Biochemist: The target is a HigA family addiction module antitoxin from Aminobacterium sp. MB27-C1.

Target sequence: MSNRKEKNMCKIEYDNILAFHPGFYLKELIEDMEITQDEFAKRLDISSKHLSEILSGKASVHEDVAMKLATVLGTSAGLWLNLQAKYNEKCEVIRSDRAELTSPQI

Starting nanobody, numbered sequentially along the chain: QVQLQESGGGLVQAGGSLRLSCAASGSISRVLAMTWYRQAPGKQREWVATMMGGGILFYASSVEGRFTLSRDNAKNTVYLQMNSLKPEDTAVYYCNLLTLLEEYWGQGTQVTVSS

The two are predicted to dock like this:
């Protein structure tokens, strides 16, 4: 069992599969806004710890946070939920040991 | 709203080069990433390369060292320079643009590498 997965799960790369946790995109957006993560957490009305876990891929973006992101960033909540779902789906594919995708993920 | 136009595909001999272009037009919101995928007949679509909105680049191991991403922000265009092409690079190449509003796909451009 030689696991090559990184402990920071914001990016998963295996063979020619790439998936980004929503936190990967958020980290870049926060840097572009030139504000601290603590300041962004305050804008979202979530704890800095919770935000840190999202940015490192340790916590998922669920409906509550997705709605807060949508409000703060001017997006739909669905954008963040879909990014989380796509990440989770690719994690499942990798976990099943490089088996072909079992069915279309629609 | 946003239209993606790929170009630059074609037929080339092994060892040759091609440059693909993905031009975005319309009202483009904040770009999170622009990605090239490819799909060979009878195979699953696979990731090739990604440019993050901030310019960070990622390449699939099968193309690293041979393919290079670049962009021209004035033209809203990302390029994929493909060198040292191999027959296994034969595929339809698709451009994907992820923005804060939506994800967009191009129609694809055929790349055929003959031996």
């Amino acid at each position: 069992m030689s696991n090559r997965k990184e402990k920071n799960m914001c990016k998963i790369e295996y063979d020619n599969i790439l998936a980004f946790h929503p936190g990967f995109y958020l980290k870049e957006l926060i840097e572009d806004m030139e504000i601290t993560q603590d300041e962004f957490a305050k804008r979202l009305d979530i704890s800095s710890k919770h935000l840190s876990e999202i940015l490192s891929g340790k916590a998922s973006v669920h409906e509550d946070v997705a709605m807060k992101l949508a409000t703060v960033l001017g997006t739909s909540a669905g954008l963040w939920l879909n990014l989380q779902a796509k990440y989770n789906e690719k994690c499942e594919v990798i976990r099943s040991d490089r088996a072909e995708l079992t069915s279309p993920q629609i | 709203q946003v239209q993606l136009q790929e170009s630059g595909g074609g037929l080339v001999q092994a060892g040759g080069s091609l440059r693909l272009s993905c031009a975005a037009s319309g009202s483009i919101s904040r770009v999170l990433a622009m990605t090239w995928y490819r799909q060979a007949p009878g195979k699953q679509r696979e990731w090739v390369a990604t440019m993050m909105g901030g310019g960070i680049l990622f390449y699939a191991s099968s193309v690293e060292g041979r393919f290079t991403l670049s962009r021209d922000n004035a033209k809203n265009t990302v390029y994929l320079q493909m060198n040292s092409l191999k027959p296994e690079d034969t595929a339809v190449y698709y451009c994907n643009l992820l923005t804060l509003l939506e994800e967009y796909w191009g129609q694809g451009t055929q790349v055929t590498v003959s031996s």

Structural biologist: Every structure and outcome here is a computed view of the interface, not a laboratory measurement.

Biochemist: The first mutant is R30S, L32I and G53R. Binder R30 touches target L29 and forms a salt bridge with target D32; binder L32 rests on target Y25 and L29, and binder G53 grazes target E28. Should I expect a downgrade?

Structural biologist: Yes, a large predicted downgrade, with no reliable binding position. Serine cannot keep the salt bridge, which may matter, but the three swaps can't be separated. The starting design stays.

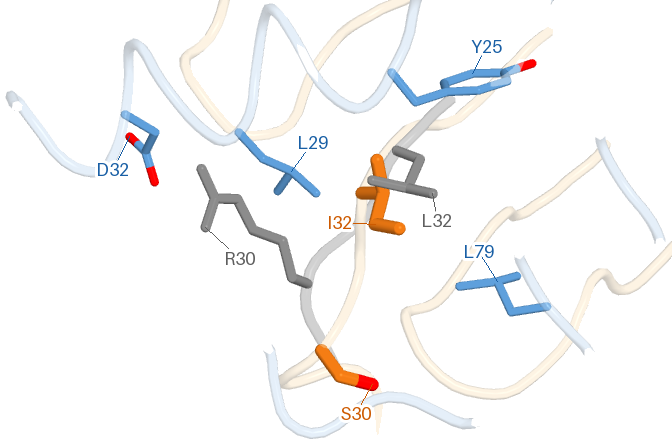
Binder swaps L32I and R30S near target Y25, L29 and D32, with old side chains gray, new ones orange and target residues blue. The close-ups each come from a single predicted structure, whose polar contacts are dashed; some don't hold up in repeat predictions, and the text doesn't count them.

Biochemist: Binder M52, in CDR2, lies against target F20, F24 and Y25, sharing the tyrosine with binder L32 in CDR1. Is L32G with M52V neutral for binding?

Structural biologist: No, it's predicted to be very detrimental, and the nanobody's placement becomes uncertain. Both swaps shorten hydrophobic side chains, probably leaving that aromatic patch poorly covered.

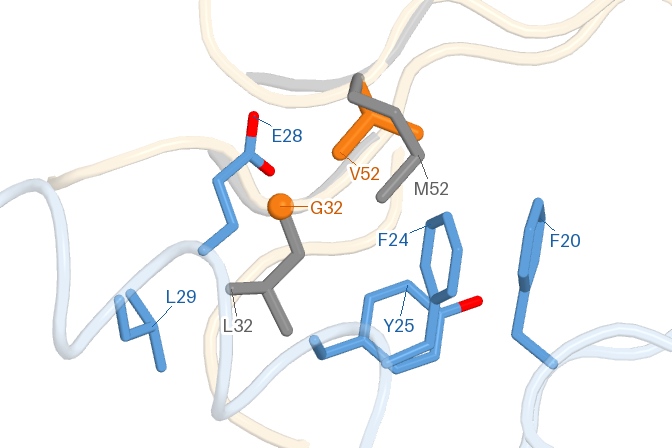
M52V and L32G, laid onto the earlier design's pose, near target F20, F24, Y25 and L29.

Biochemist: Does G54R with F58Y push affinity up or down? In CDR2, the backbone of G54 hydrogen-bonds to target E28, and binder F58 contacts target K11, F20 and F24.

Structural biologist: Up, by prediction, and both swaps carry forward. Binder R54 lies along target E28 and D32 and forms salt bridges with target E31 and D32, while the tyrosine keeps phenylalanine's partners. Positive charge beside an acidic stretch of helix is a plausible reason, though neither swap is tested alone.

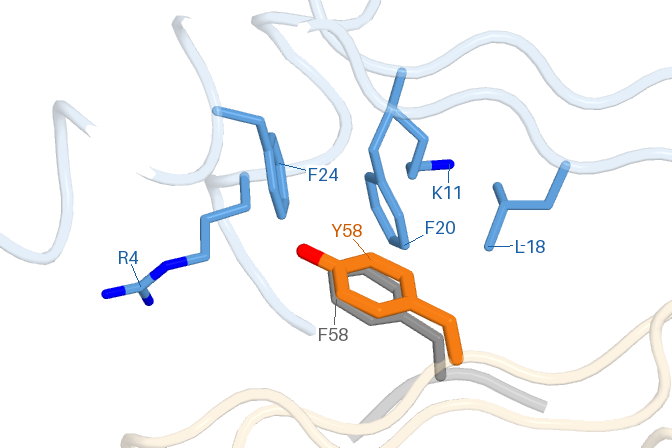
F58Y beside target K11, F20 and F24.

Biochemist: Binder A33 only brushes target Y25, while binder Y58 sits against target K11, F20 and F24. True or false: A33P with Y58E makes a weaker binder.

Structural biologist: True, it's predicted to be far weaker, with no dependable arrangement of the complex. Glutamate may be a poor partner for the target's rings, and proline could distort CDR1.

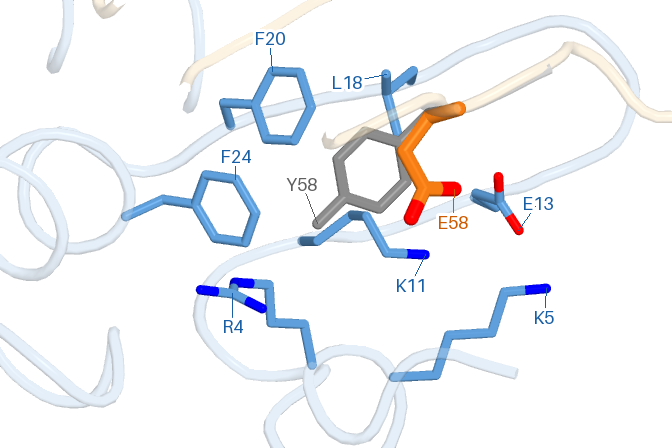
Y58E, laid onto the earlier design's pose, near target K11, E13, F20 and F24.

Biochemist: Tell me whether Y58M with L100F affects binding. Binder Y58 has those same three partners, and L100, in CDR3, touches target T75.

Structural biologist: It seems to: predicted binding weakens, so neither is kept. Binder F100 contacts target L29 and T75 and makes a backbone-to-backbone hydrogen bond with target S76. But binder M58 holds only target F24, and binder M52 loses target F20. Thinner coverage of the aromatic patch may outweigh the new contacts.

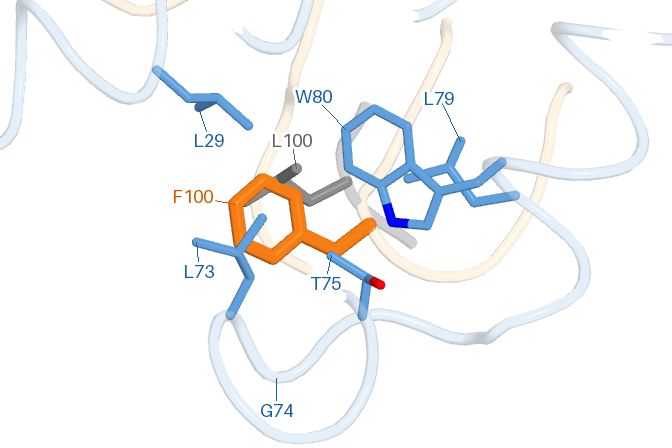
L100F among target L29, T75, L79 and W80.

Biochemist: Would M34T, Y58F and L100F be a downgrade from the best design so far? Binder M34 has no consistent contact, binder Y58 meets target K11, F20 and F24, and binder L100 meets target T75.

Structural biologist: No, a predicted upgrade, and all three carry forward. Binder T34 makes no lasting contact, and F58 keeps all three partners. Binder F100 again reaches target L29, T75 and the S76 backbone, while binder L32 and L98 gain target L79. I suspect F100 helps when position 58 keeps its ring, though the other swaps may contribute.

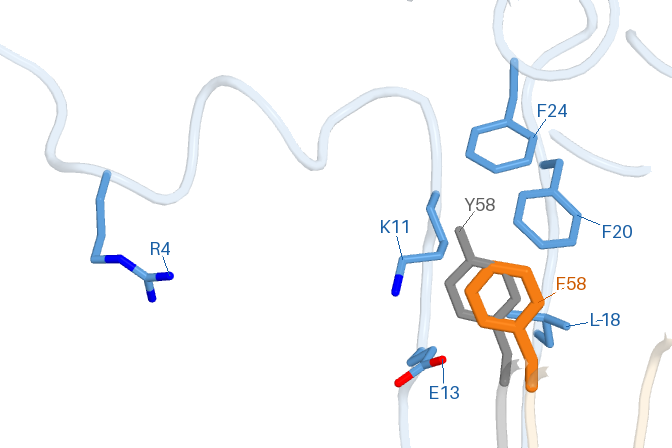
Y58F beside target K11, F20 and F24.

Biochemist: Is L32W with F100L a neutral change? Binder L32 nestles among target Y25, L29 and L79, and binder F100 meets target L29, T75 and S76.

Structural biologist: No, it's computed to be strongly detrimental, and no convincing complex emerges. Tryptophan may be too bulky for leucine's space, while the other swap removes a ring from the same hydrophobic surface.

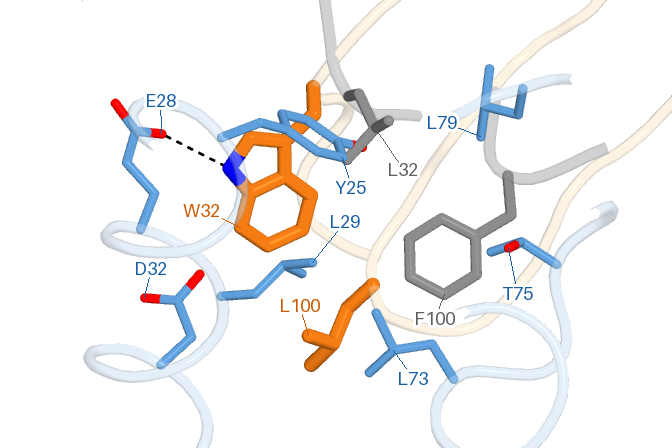
L32W and F100L near target Y25, L29, T75 and L79.

Biochemist: I'd welcome your opinion on whether F58W with F100M moves affinity up or down. The first ring touches target K11, F20 and F24, the second target L29 and T75.

Structural biologist: Sharply down, in the prediction. Binder W58 retains its partners, so its contacts don't explain the drop. Binder M100 touches target L73 and T75 but lacks the L29 contact and S76 bond, and binder L32 and L98 lose target L79. The fit around CDR3 may have loosened.

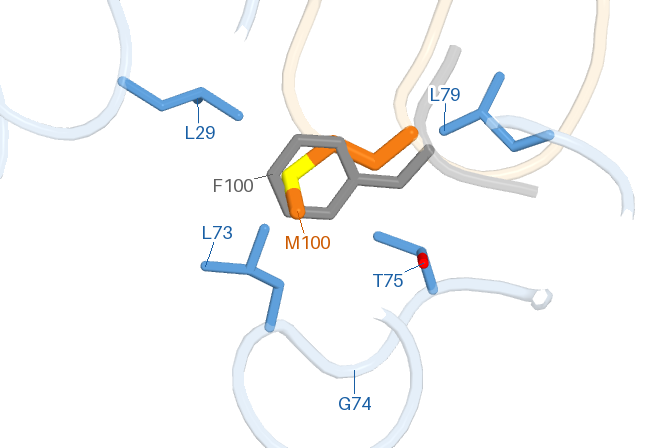
F100M among target L29, L73, T75 and L79.

Biochemist: True or false: R30G, L98F and F100L together weaken binding. Binder R30 pairs with target D32, binder L98 touches target Y25 and L79, and binder F100 spans target L29 and T75.

Structural biologist: True, modelled binding is much weaker, and the nanobody can't be placed with confidence. A lost charge pair, crowding at 98 or reduced packing at 100 could each be responsible.

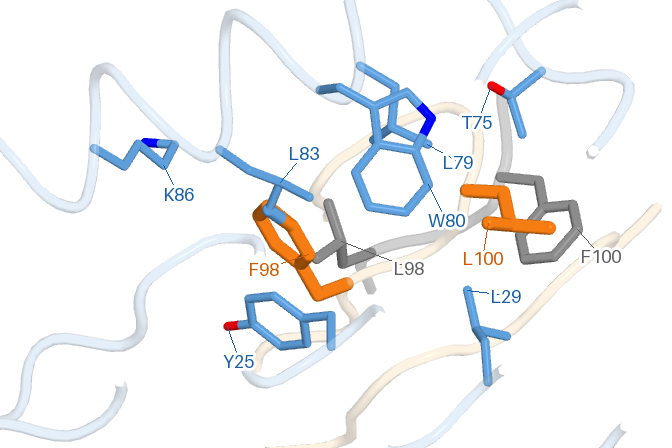
F100L and L98F near target Y25, L29, T75 and L79.

Biochemist: Tell me whether L32V, M52L and L101T affect binding. Binder L32 contacts target Y25, L29 and L79; binder M52 covers target F20, F24 and Y25; binder L101 leans on target T75.

Structural biologist: They seem to: predicted binding weakens greatly. There are no trustworthy contacts to read. Valine and leucine are still hydrophobic, so reach and shape may matter, although the more polar threonine could also hurt.

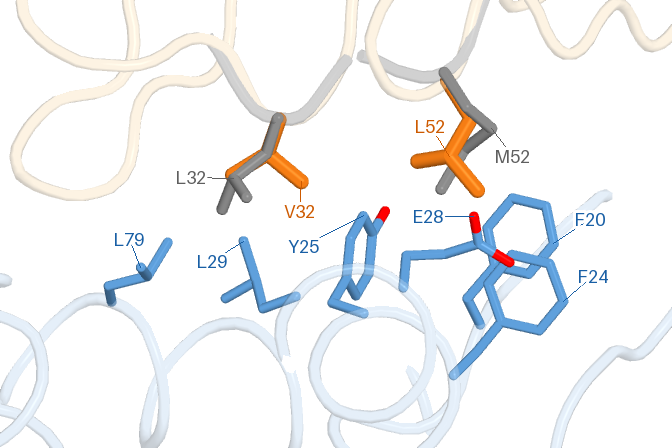
M52L and L32V, laid onto the earlier design's pose, near target F20, F24, Y25 and L29.

Biochemist: Binder R30 and R54 both form salt bridges with target D32, and R54 also touches target E28. Should R30F, M52L and R54N be considered a downgrade?

Structural biologist: Yes, a severe one by prediction, with the binding position unresolved. Removing two positive charges facing acidic residues is a likely cause, but replacing the flexible methionine may contribute.

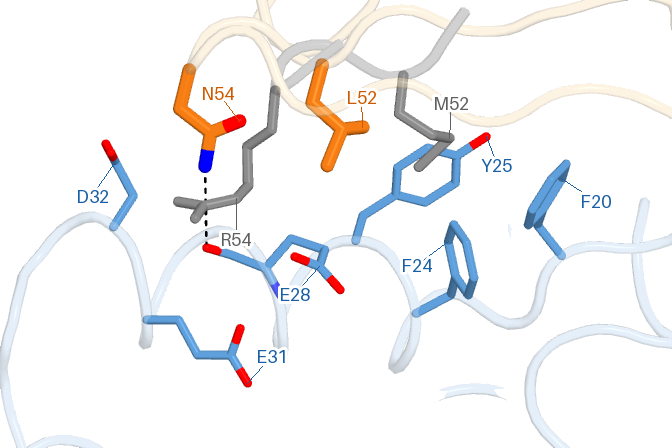
M52L and R54N near target F24, Y25, E28 and D32.

Biochemist: In CDR2, G53 has no stable contact and I56 just skims target E28. Is G53F with I56R neutral as far as binding goes?

Structural biologist: No, it's predicted to be beneficial, and this becomes the best design so far. Binder F53 lies across target E28, L29 and D32. Binder R56 rests on target F24 and forms a salt bridge with target E28. Two nearly idle positions now supply packing and complementary charge, which probably explains their joint gain.

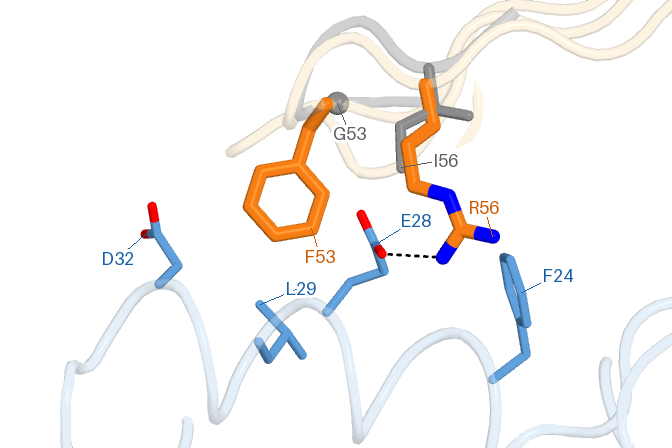
G53F and I56R against target F24, E28, L29 and D32.

Biochemist: Does R30S with R54F push affinity up or down? Binder R30 pairs with target D32, while binder R54 lies on target E28 and bridges to target E31 and D32.

Structural biologist: Far down, as modelled. Binder S30 has no lasting partner, and F54 touches target E28 and D32 but cannot form salt bridges. Binder F53 also loses target E28 and L29. Bulk apparently doesn't substitute for charge here.

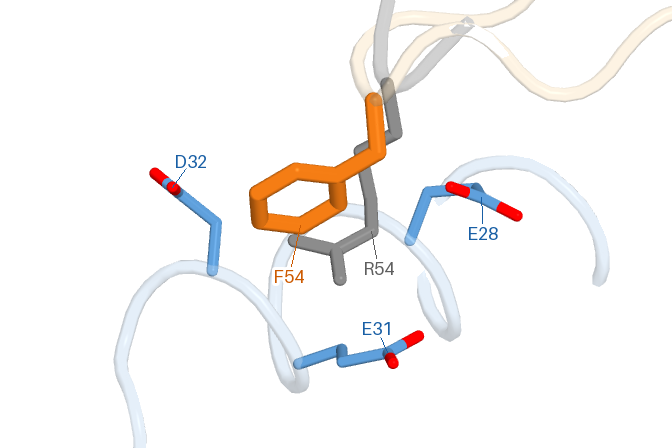
R54F beside target E28, E31 and D32.

Biochemist: True or false: R56E, L57T and F100L make a weaker binder. Binder R56 engages target F24 and E28, binder L57 has no regular partner, and binder F100 meets target L29, T75 and S76.

Structural biologist: True, it's expected to be weaker. Binder E56 merely grazes target F24, and the salt bridge is gone. Binder L100 touches target T75 and W80 but loses L29 and the S76 bond. Glutamate may be repelled by target E28, adding to the losses in CDR3.

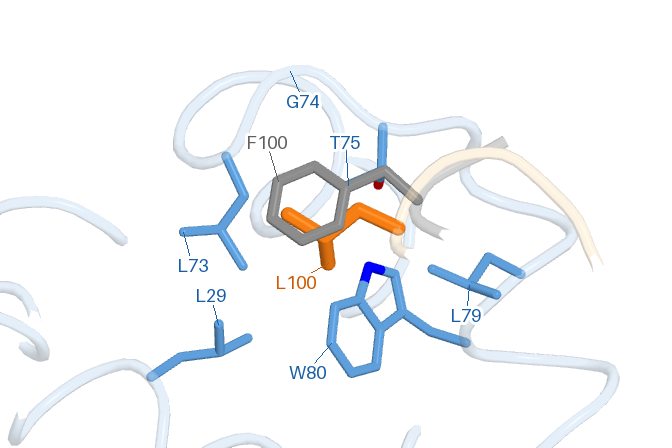
F100L among target L29, T75, L79 and W80.

Biochemist: Tell me whether F53G, F100N and L101N affect binding. Binder F53 covers target E28, L29 and D32, while binder F100 and L101 together engage target L29, T75 and S76.

Structural biologist: They seem to: computed binding falls steeply. Glycine holds no contact, and both asparagines barely reach the target loop around S76. Small or polar residues probably can't replace the hydrophobic surface those three side chains bury.

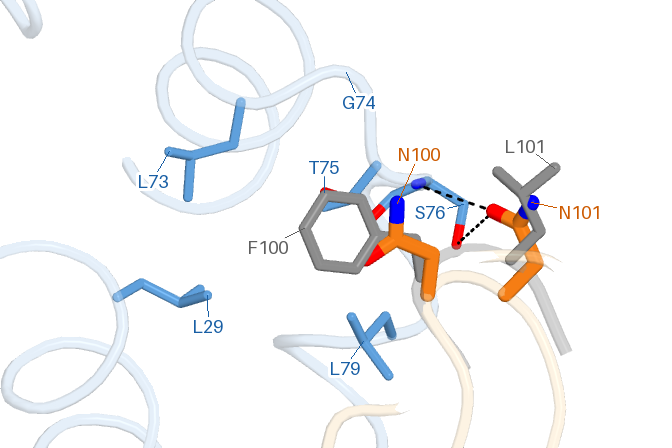
F100N and L101N near target L29, T75, S76 and L79.

Biochemist: Are T50Q, F100A and E103S a downgrade together? Binder T50 brushes target L18 and F20, binder F100 meets target L29, T75 and S76, and binder E103 forms a salt bridge with target K86.

Structural biologist: Yes, a large predicted downgrade. Binder Q50 sits against target F20 and hydrogen-bonds to target Y25, but binder A100 keeps only the backbone bond to target S76, and binder S103 has no steady partner. The lost packing and charge pair likely outweigh whatever glutamine adds.

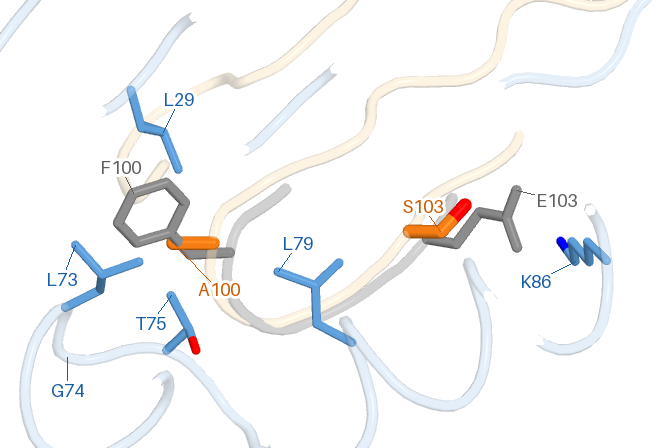
F100A and E103S near target L29, T75 and K86.

Biochemist: Is F53Y with R54N neutral? Binder F53 rests on target E28, L29 and D32, and binder R54 has salt bridges to target E31 and D32.

Structural biologist: No, it's detrimental in the prediction. Binder Y53 still touches target L29 and D32, and hydrogen-bonds to target D32 and the E28 backbone. Binder N54 also hydrogen-bonds to target E28. However, the salt bridges from binder positions 54 and 30 disappear, and neutral hydrogen bonds may not make up for them.

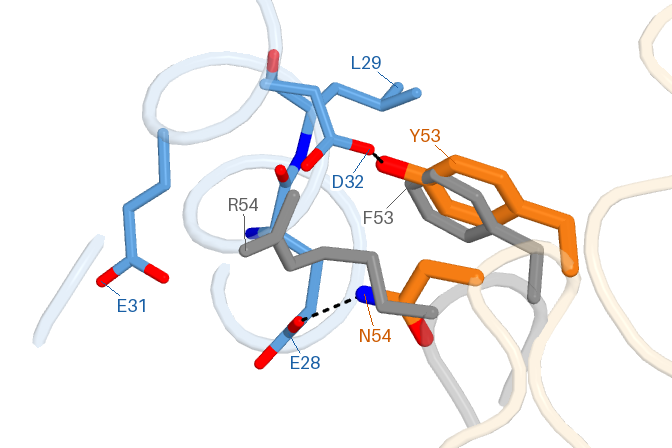
F53Y and R54N against target E28, L29, E31 and D32.

Biochemist: Which way does R54G with F100Y push affinity? Binder R54 engages target E28, E31 and D32, and binder F100 engages target L29, T75 and S76.

Structural biologist: Down, as computed. Binder Y100 preserves phenylalanine's contacts, whereas G54 holds none and binder R30 loses its salt bridge. That points toward the missing arginine, without clearing the tyrosine.

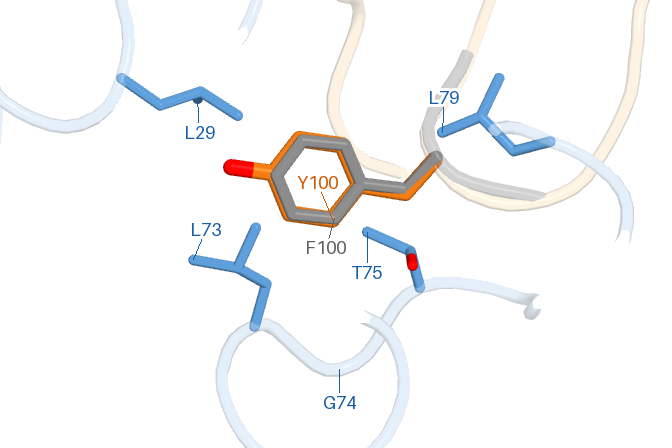
F100Y among target L29, L73, T75 and L79.

Biochemist: True or false: R54N, F100R and L101I weaken binding. Binder R54 and F100 start with those same partners, and binder L101 lies against target T75 and S76.

Structural biologist: True, predicted binding is far weaker. Binder N54 only hydrogen-bonds to target E28. Binder R100 keeps target T75 and S76 and bonds to the target's L73 backbone, but loses L29, while binder I101 makes only a backbone hydrogen bond to target S76. Giving up salt bridges and hydrophobic packing together is the likely cost.

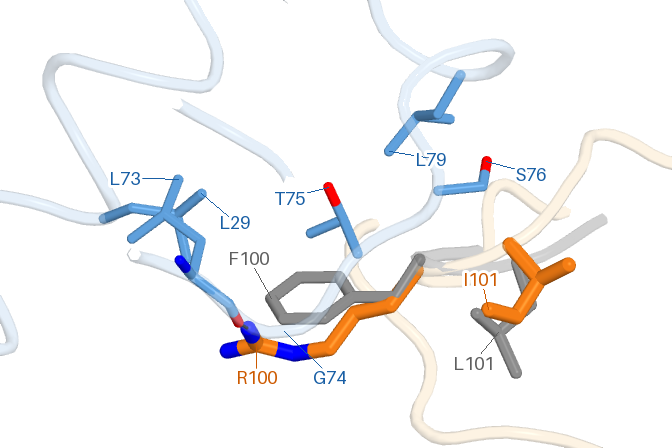
F100R and L101I near target L29, L73, T75 and S76.

Biochemist: Which design is best overall?

Structural biologist: The one carrying M34T, G53F, G54R, I56R and L100F, with position 58 back at phenylalanine. It is predicted to bind far better than the start, with a confidently modelled interface.

Its sequence: QVQLQESGGGLVQAGGSLRLSCAASGSISRVLATTWYRQAPGKQREWVATMMFRGRLFYASSVEGRFTLSRDNAKNTVYLQMNSLKPEDTAVYYCNLLTFLEEYWGQGTQVTVSS

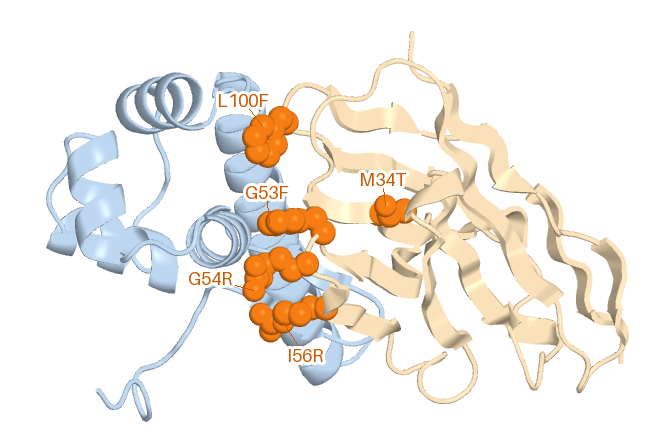
The whole final complex, with the target pale blue, the binder pale orange and side chains that differ from the start as orange spheres.

Biochemist: So what does this target want from a binder?

Structural biologist: The swaps always come in groups, so preferences at single positions are inferences. Facing the target's acidic E28, E31 and D32, the predictions favor arginines at binder positions 30, 54 and 56, with phenylalanine at 53 lying on the same helix. Over target F20, F24 and Y25, they favor methionine at binder 52 and phenylalanine or tyrosine at binder 58.

Around target L29, T75 and L79, they favor close hydrophobic packing from binder L32, L98, F100 and L101, with a backbone hydrogen bond to target S76. Binder E103 supplies a counter-charge for target K86. The nanobody's framework takes part too, though it is never varied: W47 rests on target E13, N16 and L18, and binder E46 and S62 hydrogen-bond to target N16.

The predictions disfavor combinations that strip away the binder's arginines, put glutamate at 56 or 58, reshape the side chains at 32, 52 or 98, or trade the ring at 100 for something smaller, polar or charged. Added hydrogen bonds don't appear to compensate when salt bridges or hydrophobic packing are lost.